# Side-chain chemistry of a minibinder against ferrous iron transport protein A

An exposed strand edge beside a helical face poses a mixed chemical problem. A binder must satisfy backbone hydrogen bonds, cover nonpolar side chains and accommodate the charged and amide groups around them. Ferrous iron transport protein A from Clostridiaceae presented such a site to the 89-residue minibinder examined here. All structures were computed, and every judgement of binding rested on a predicted interface score, not a measurement.

Target sequence: MMPLSFVNSGEVVEIIKIVGNENFVKRLMEMGFNTGSQVKMVKNSDGNLIVGLGEGRIVLGRAMAGKVMVSN

Starting binder sequence: MSEAARKWLLEVAKDLAEETGAKAFPVLLNVIKKTPKSGKEPAELFIATFNVGGLEIYAINPDGSDYDDEEEEEEEEAYQENVTGLLNQ

Backbone model:
């Protein structure tokens, strides 16, 4: 289990949990960050991260990506 | 739209322009403002939906430290704003 911010570009990982307050967790889950969902790291930069989720993409800041715990 | 929201949107838009090659995006900005019961400064969560060539791209900008789930909130505000011209190119 590792933070999403450590995933290399091109890798596909599985969401385990999101660490954060209730509203943050709820908002991310509504966007598709549910336990067991697969996410692809599209771009991992020192600013914003871009991840693929289903047909869409989601842009997260690095601090925020560090709160999303993934498997792989 | 606040200065913080504008700055954040410009950063995201720049990254998306570089990633996609697109030069103009419709943007729907959702702002969620959470005021802690402790009286601390309110936290703002920005959620933007970019439409790039028919692809919906979602961006979320909170400092995770502002959304501790053990912190009680006094009130939460939410509103949406259509943003055009932000990425005028």
């Amino acid at each position: 289990m590792m933070p999403l911010s450590f995933v290399n570009s091109g890798e596909v990982v599985e969401i385990i949990k999101i660490v954060g307050n209730e509203n943050f967790v709820k908002r991310l889950m509504e966007m598709g960050f549910n336990t067991g969902s697969q996410v692809k790291m599209v771009k991992n930069s020192d600013g914003n991260l871009i991840v693929g989720l289903g047909e869409g993409r989601i842009v997260l800041g690095r601090a925020m990506a560090g709160k999303v715990m993934v498997s792989n | 739209m606040s200065e913080a929201a504008r700055k954040w949107l410009l950063e995201v838009a720049k990254d998306l322009a570089e990633e996609t090659g697109a030069k103009a995006f419709p943007v729907l900005l959702n702002v969620i403002k959470k005021t802690p019961k402790s009286g601390k400064e309110p936290a703002e969560l920005f959620i933007a939906t970019f439409n790039v060539g028919g692809l919906e791209i979602y961006a979320i900008n909170p400092d995770g430290s502002d959304y501790d789930d053990e912190e009680e909130e006094e009130e939460e505000e939410a509103y949406q704003e259509n943003v055009t011209g932000l990425l005028n190119q």

Target residues are identified as such throughout, and all others belong to the binder. In the starting model, binder strand 3 paired with the backbone of target Arg57 and Val59, while its side chains reached target Phe24, Leu28, Met31 and Met64 in the helices. Binder helix 1 lay over the target strands, and a binder loop approached target Asn21. Each trial was made from, and compared with, the best design up to that point, called the current lead.

## Y58R

The first mutation replaced Tyr58 in strand 3, which rested against target Met31 and formed backbone hydrogen bonds with target Arg57 and Val59. The variant was superior by the score and became the current lead. Arg58 made the same contacts, so they did not explain the predicted gain.

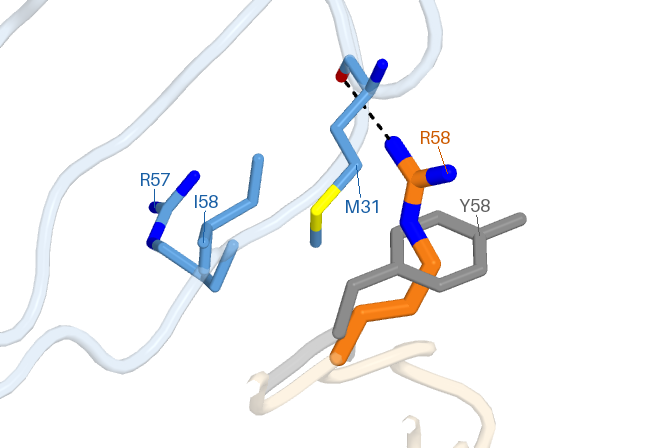
Y58R beside target Met31, Arg57 and Ile58, with the old side chain in gray, the new one in orange and target residues in blue. Throughout, dashed lines are the polar contacts of just the one model drawn; the text goes by what most predictions agree on, which may be fewer bonds.

## L16Y + L45W + E72Q

Leu16 in helix 1 grazed target Ile50 and Val59, Leu45 in strand 2 lay against target Arg27, and the loop residue Glu72 just reached target Asn23. Mutating all three brought a large predicted loss, and the variant was dropped. It could not be placed reliably on the target. The bulky aromatic rings may have crowded the interface or the binder's fold, but no mutation was tested alone.

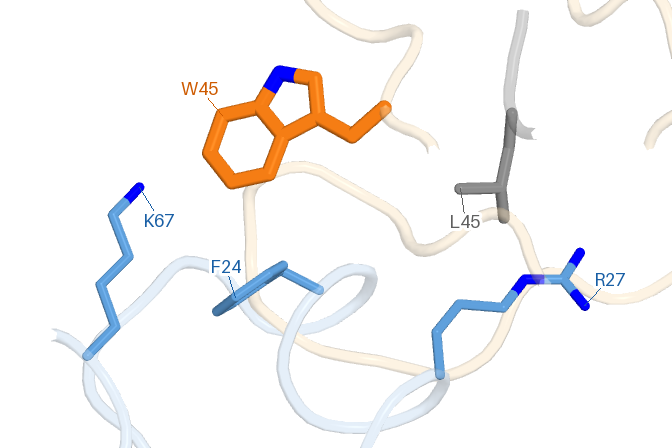
L45W laid onto the earlier pose, near target Phe24, Arg27 and Lys67.

## R58I + P62I + G64L

In strand 3, Arg58 touched target Met31 and Pro62 touched target Met64, while Gly64 in the following loop had no persistent partner. With aliphatic residues at all three positions, the prediction was essentially unchanged and the current lead stayed. Ile62 additionally reached target Phe24, whereas Leu64 found no partner. Position 58 lost its backbone bond to target Arg57, Ile60 gained one to target Gly61, and Asp15 formed a salt bridge with target Lys43. These shifts may have offset one another.

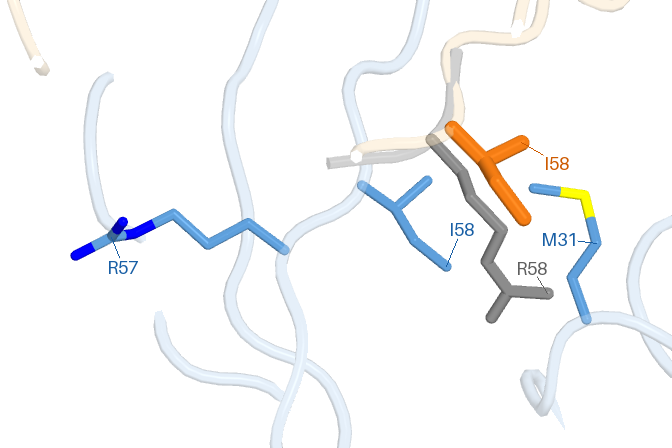
R58I with target Met31, Arg57 and Ile58.

## L16V + E19M + D66G

This trial altered Leu16, lightly in contact with target Ile50 and Val59, its helix neighbour Glu19, set against target Ile50, and the unengaged loop residue Asp66. The variant finished about level and was not kept. Val16 lost steady contact, while Met19 touched target Ile50 and Arg57, so methionine's reach possibly compensated for the shorter valine.

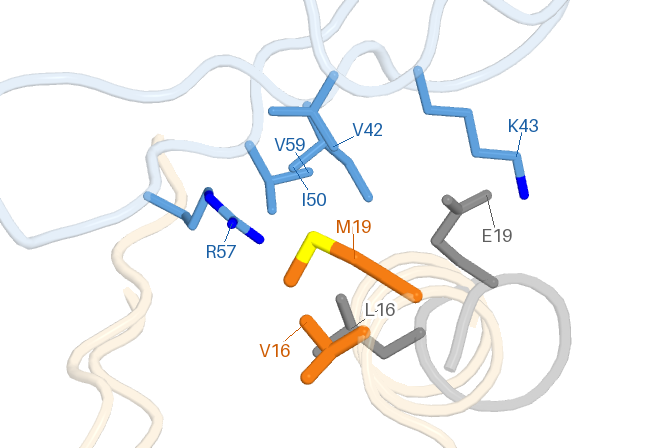
E19M and L16V with target Val42, Lys43, Ile50, Arg57 and Val59.

## E11S

Glu11 in helix 1 had no lasting contact with the target. Serine left the score about where it was, and the current lead was retained. Ser11 hydrogen-bonded to target Asn48, and Pro62 gained contact with target Phe24. An exposed hydrogen bond largely replaces bonds to water, which may be why it added so little.

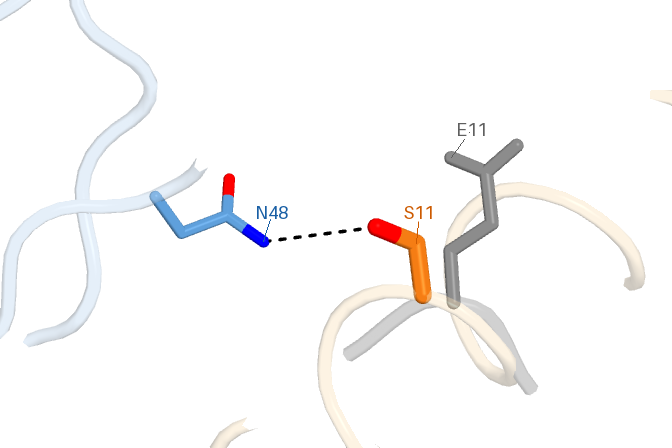
E11S beside target Asn48.

## A59D

Ala59 sat within the paired stretch of strand 3, brushing target Val59. With aspartate there, the modelled interface deteriorated sharply, and alanine was kept. No dependable binding arrangement emerged. A plausible cause was the cost of burying a carboxylate against a nonpolar side chain.

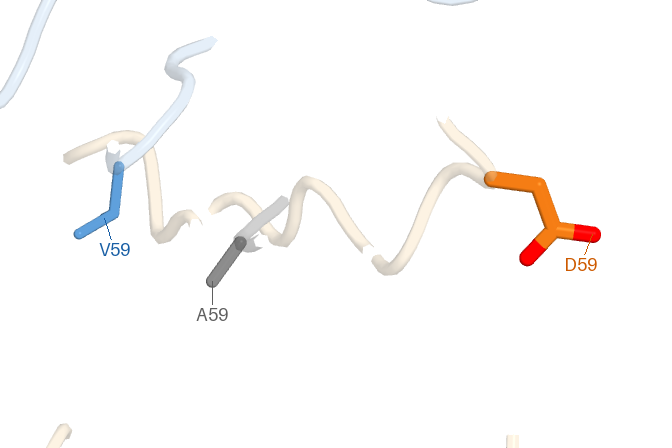
A59D superimposed on the earlier pose, beside target Val59.

## S2E

Ser2 lay in the amino-terminal loop, without a steady target partner. The glutamate variant came out far behind in the prediction and was discarded. Its position on the target was uncertain, and the contacts offered no explanation for so large an effect.

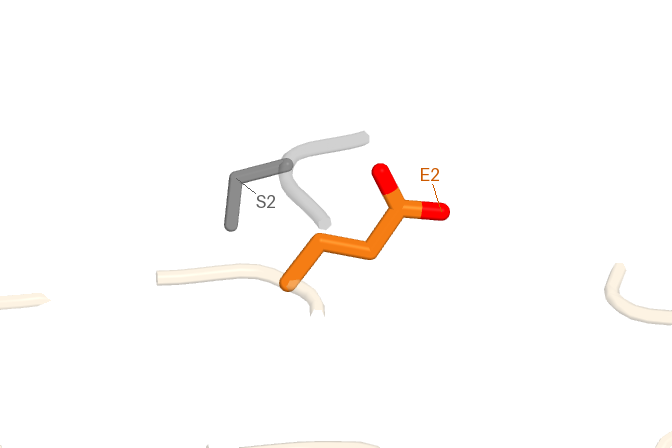
S2E laid onto the earlier pose, with no target residue close enough to be drawn.

## E19K + L55S + I57V

Glu19 contacted target Ile50, while Leu55 and Ile57 in strand 3 both leaned on target Arg57. The triple mutant was greatly inferior by the score, leaving the current lead in place. No trustworthy complex was obtained. Lysine may have been repelled by target Lys43 and Arg57, and the smaller strand residues may have covered less surface, although these effects could not be separated.

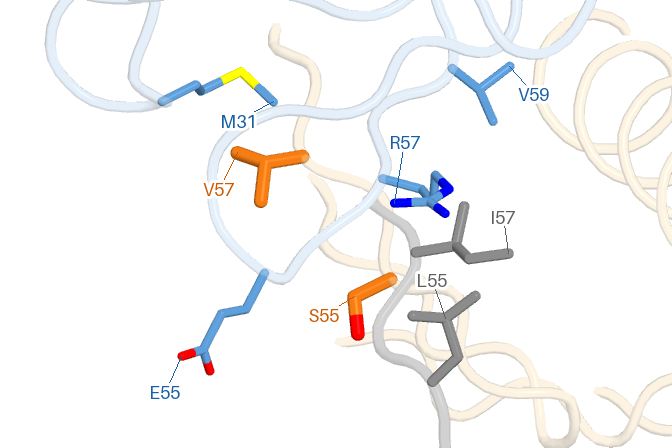
I57V and L55S on the earlier pose, with target Met31, Glu55, Arg57 and Val59.

## L45Q

Leu45, which lay along target Arg27, was next changed to glutamine. The result was neither a clear predicted gain nor a loss, and leucine stayed. Gln45 preserved the contact and added a hydrogen bond to the same arginine. Because arginine has both an aliphatic stem and a polar tip, either medium-sized side chain could plausibly suit it.

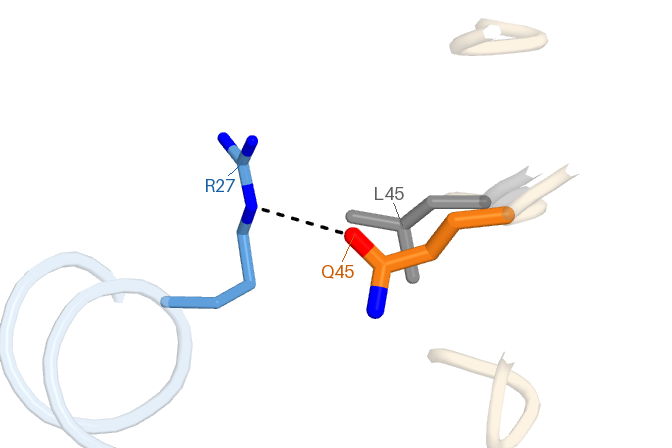
L45Q beside target Arg27.

## E74D

Glu74 in strand 4 formed a salt bridge with target Arg27. Shortening it by one methylene produced a large predicted loss, so the mutation was not carried forward. The model gave no reliable placement. Since the charge was conserved, reach or aspartate's poorer strand propensity may have been responsible.

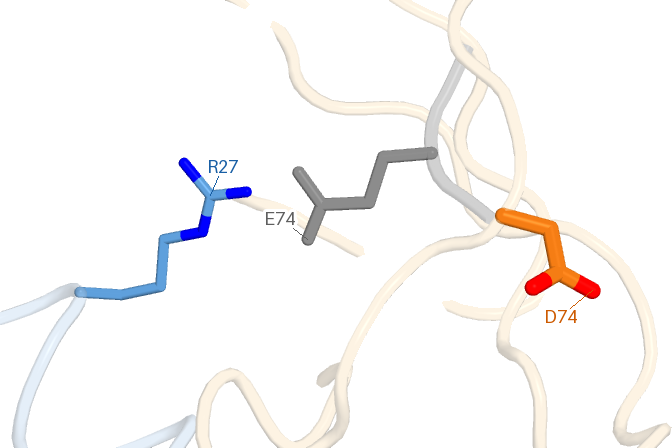
E74D overlaid on the earlier pose, near target Arg27.

## D15E

Asp15 in helix 1 hydrogen-bonded to target Asn48. Lengthening it to glutamate left the design far behind the current lead in the prediction, and aspartate was retained. The variant's binding geometry was unresolved. A longer acid may have fitted poorly among the nearby polar groups of the target.

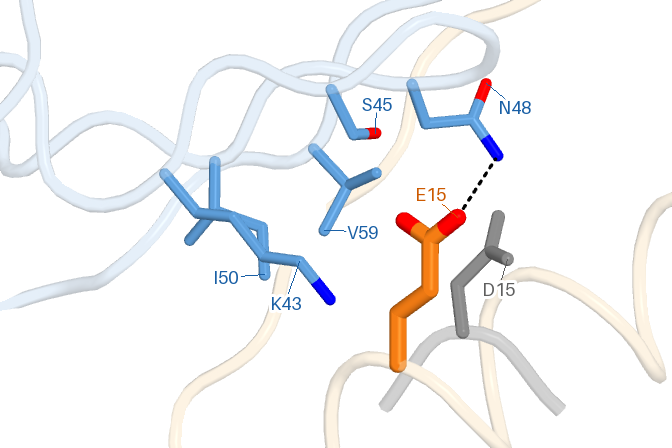
D15E with target Lys43, Ser45, Asn48, Ile50 and Val59.

## P62L

Pro62, near the end of strand 3, rested on target Met64. The modelled interface improved with leucine, and this variant became the current lead. Leu62 kept the same partner, perhaps fitting the flexible methionine better or relaxing the backbone. Isoleucine had brought no net gain here, but it differed in branching and had been accompanied by other mutations.

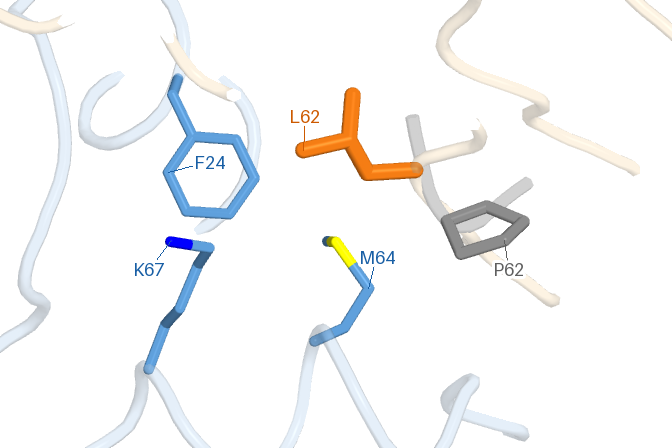
P62L with target Phe24, Met64 and Lys67.

## K34Y + L55E + E73Y

Lys34 in strand 1 only skimmed target Asn21, Asn23 and Phe24. In the current lead, neither Leu55 in strand 3 nor Glu73 in strand 4 held a steady contact. Together the mutations gave a large predicted gain, and all were carried forward.

Both tyrosines settled against target Asn23 and Phe24, with Tyr34 also hydrogen-bonding to target Arg27 and Tyr73 reaching target Asn21. Glu55 formed a salt bridge with target Arg57. Elsewhere, Leu16 engaged target Ile50, Ile60 met target Leu60 and Asp68 made a backbone hydrogen bond to target Asn21, although Glu74 lost its bridge to target Arg27. Aromatic cover of the target helix and charge pairing at the strand were both plausible contributors, but neither was isolated.

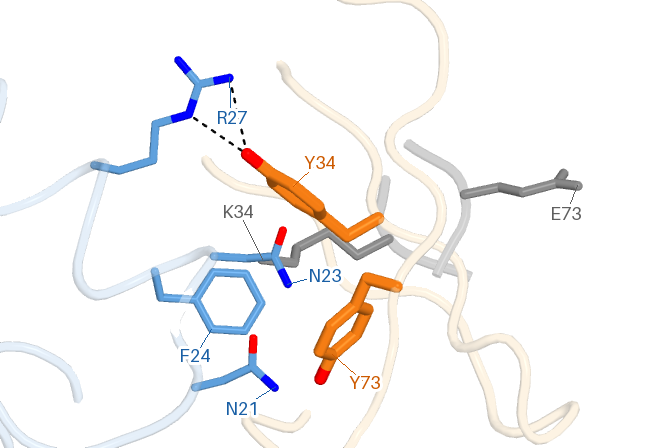
K34Y and E73Y with target Asn21, Asn23, Phe24 and Arg27.

## V12L

Val12 in helix 1 sat against target Val59. Leucine proved inferior by the score and was not adopted. It kept that contact and extended to target Asn48, suggesting that the extra bulk intruded on a polar neighbour where valine already fitted.

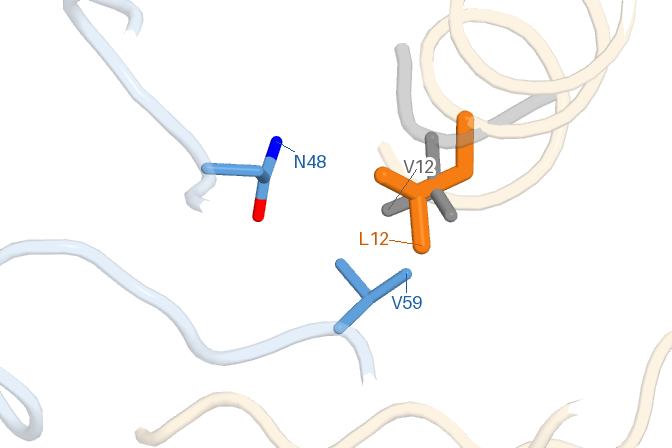
V12L beside target Asn48 and Val59.

## D15K + R58F + D68E

By this stage Asp15 made only glancing contact with target Lys43, Ser45, Asn48 and Ile50. Arg58 touched target Met31 and paired with target Val59, and Asp68 held its backbone bond to target Asn21. The modelled interface deteriorated on mutation, and the current lead stood.

Lys15 hydrogen-bonded to target Ser45 and the backbone of target Asn48, and Phe58 preserved the existing contacts, but Glu68 disengaged. Leu16, Glu18 and Tyr73 lost their contacts with target Ile50, Lys43 and Phe24, respectively. A positive charge near target Lys43, or disturbance of the loop, may have outweighed the new bonds.

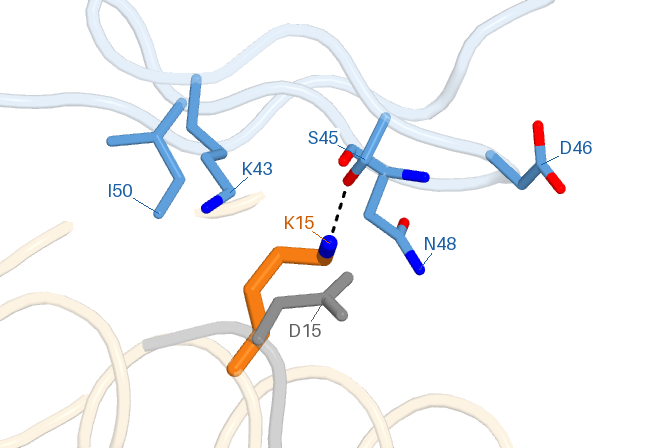
D15K with target Lys43, Ser45, Asp46, Asn48 and Ile50.

## R58F + I60M + D69S

Arg58, against target Met31, was again mutated, now with Ile60 and Asp69. Ile60 touched target Leu28, Met31, Leu60 and Met64 while pairing with the backbone of target Val59 and Gly61, and Asp69 in the loop touched target Gly20. This combination came out ahead in the prediction and became the current lead.

Met60 kept those contacts and added target Arg27, whereas Phe58 and Ser69 retained their predecessors' partners. Asp15 engaged target Lys43 and Ser45, and Glu19 left target Lys43. Unbranched methionine may have filled the nonpolar patch more fully, though the gain belonged to the set. Phe58, present in both a predicted loss and a gain, could not be judged alone.

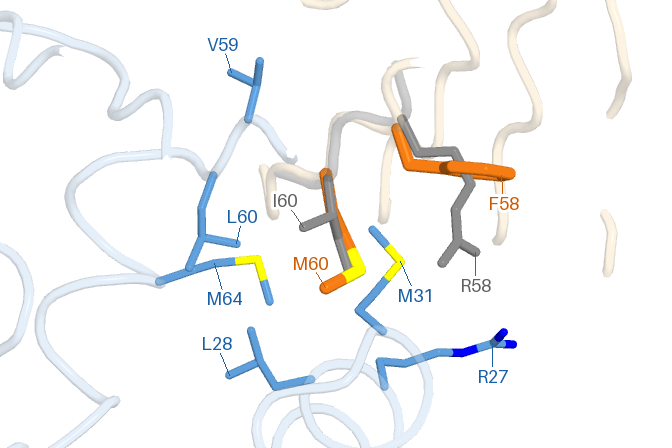
I60M and R58F with target Arg27, Leu28, Met31, Val59, Leu60 and Met64.

## I57A

Ile57 in strand 3 had only light contact with target Arg57, Ile58 and Val59. Truncation to alanine caused a large predicted loss, and isoleucine was kept. Ala57 merely grazed target Arg57. Although Phe58 gained a backbone bond to that residue, Glu55 lost its salt bridge and Asp15 released target Lys43 and Ser45. Isoleucine probably braced the surrounding structure, a reading compatible with the earlier loss in the variant containing I57V.

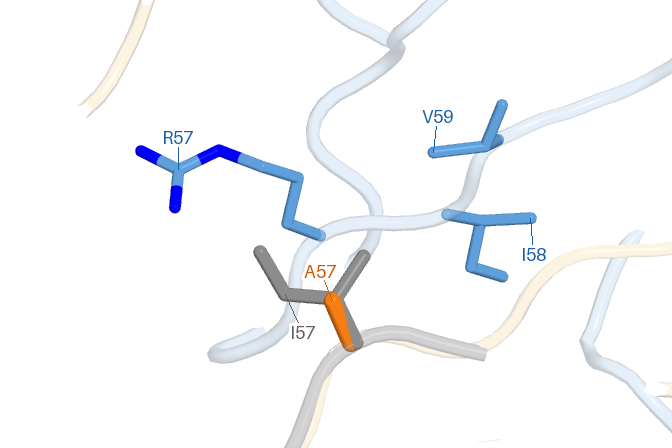
I57A with target Arg57, Ile58 and Val59.

## E18A + S69L + E70P

Glu18 in helix 1 formed a salt bridge with target Lys43, while in the loop Ser69 touched target Gly20 and Glu70 brushed target Asn21. By the score the variant was far inferior, and it was set aside. Leu69 and Pro70 made backbone hydrogen bonds to target Asn21, but Ala18 scarcely reached target Lys43. Asp15 also lost target Lys43 and Ser45, and Tyr34 lost target Asn23. Removal of the charge pair, reshaping of the loop, or both may have been responsible.

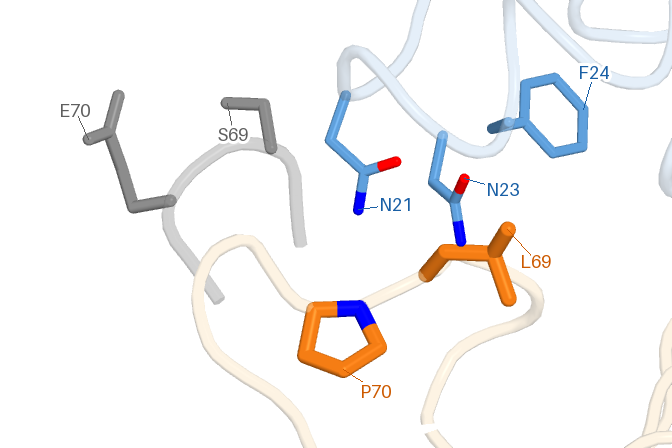
S69L and E70P with target Asn21, Asn23 and Phe24, the old binder laid onto the new pose.

## The resulting design and the preferences of the site

The best design overall carried K34Y + L55E + Y58F + I60M + P62L + D69S + E73Y. It was far superior to the start by the score, and its interface was predicted with confidence.

Final binder sequence: MSEAARKWLLEVAKDLAEETGAKAFPVLLNVIKYTPKSGKEPAELFIATFNVGGEEIFAMNLDGSDYDSEEEYEEEEAYQENVTGLLNQ

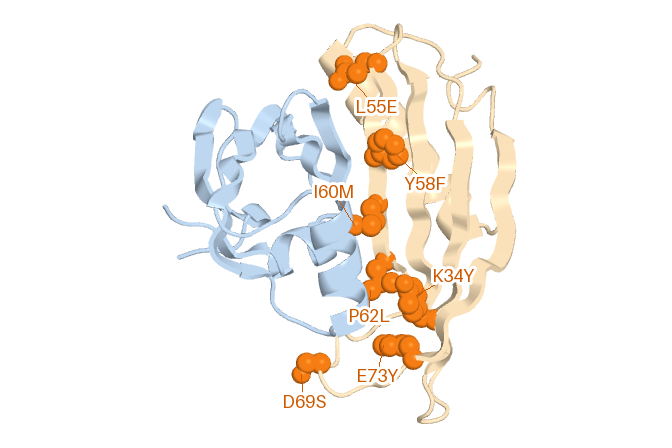
The whole final complex, with the target in pale blue, the binder in pale orange and side chains that differ from the start as orange spheres.

The predictions favored a binder strand paired with the backbone of target Val59 and Gly61 and furnished with nonpolar side chains. These were a substantial Ile57, a small Ala59, Met60 against target Leu28, Met31, Leu60 and Met64, and Leu62 against target Phe24 and Met64. Position 58 maintained contact with target Met31 through varied chemistry. In helix 1, compact Val12 and Leu16 covered target Val59.

Around this centre, the favored design placed Tyr34 and Tyr73 over target Asn23 and Phe24, and set acids opposite basic residues: Glu18 with target Lys43, Glu55 with target Arg57 and Glu75 with target Arg27. Several of these preferences rested on combined mutations. Position 15 fared best as a short acid, while position 45 accepted leucine or glutamine.

The predictions disfavored aspartate at position 59, truncation of Ile57, enlargement of Val12, the seemingly conservative D15E and E74D, and, for no evident reason, S2E. Additional hydrogen bonds at the rim did not by themselves improve predicted binding.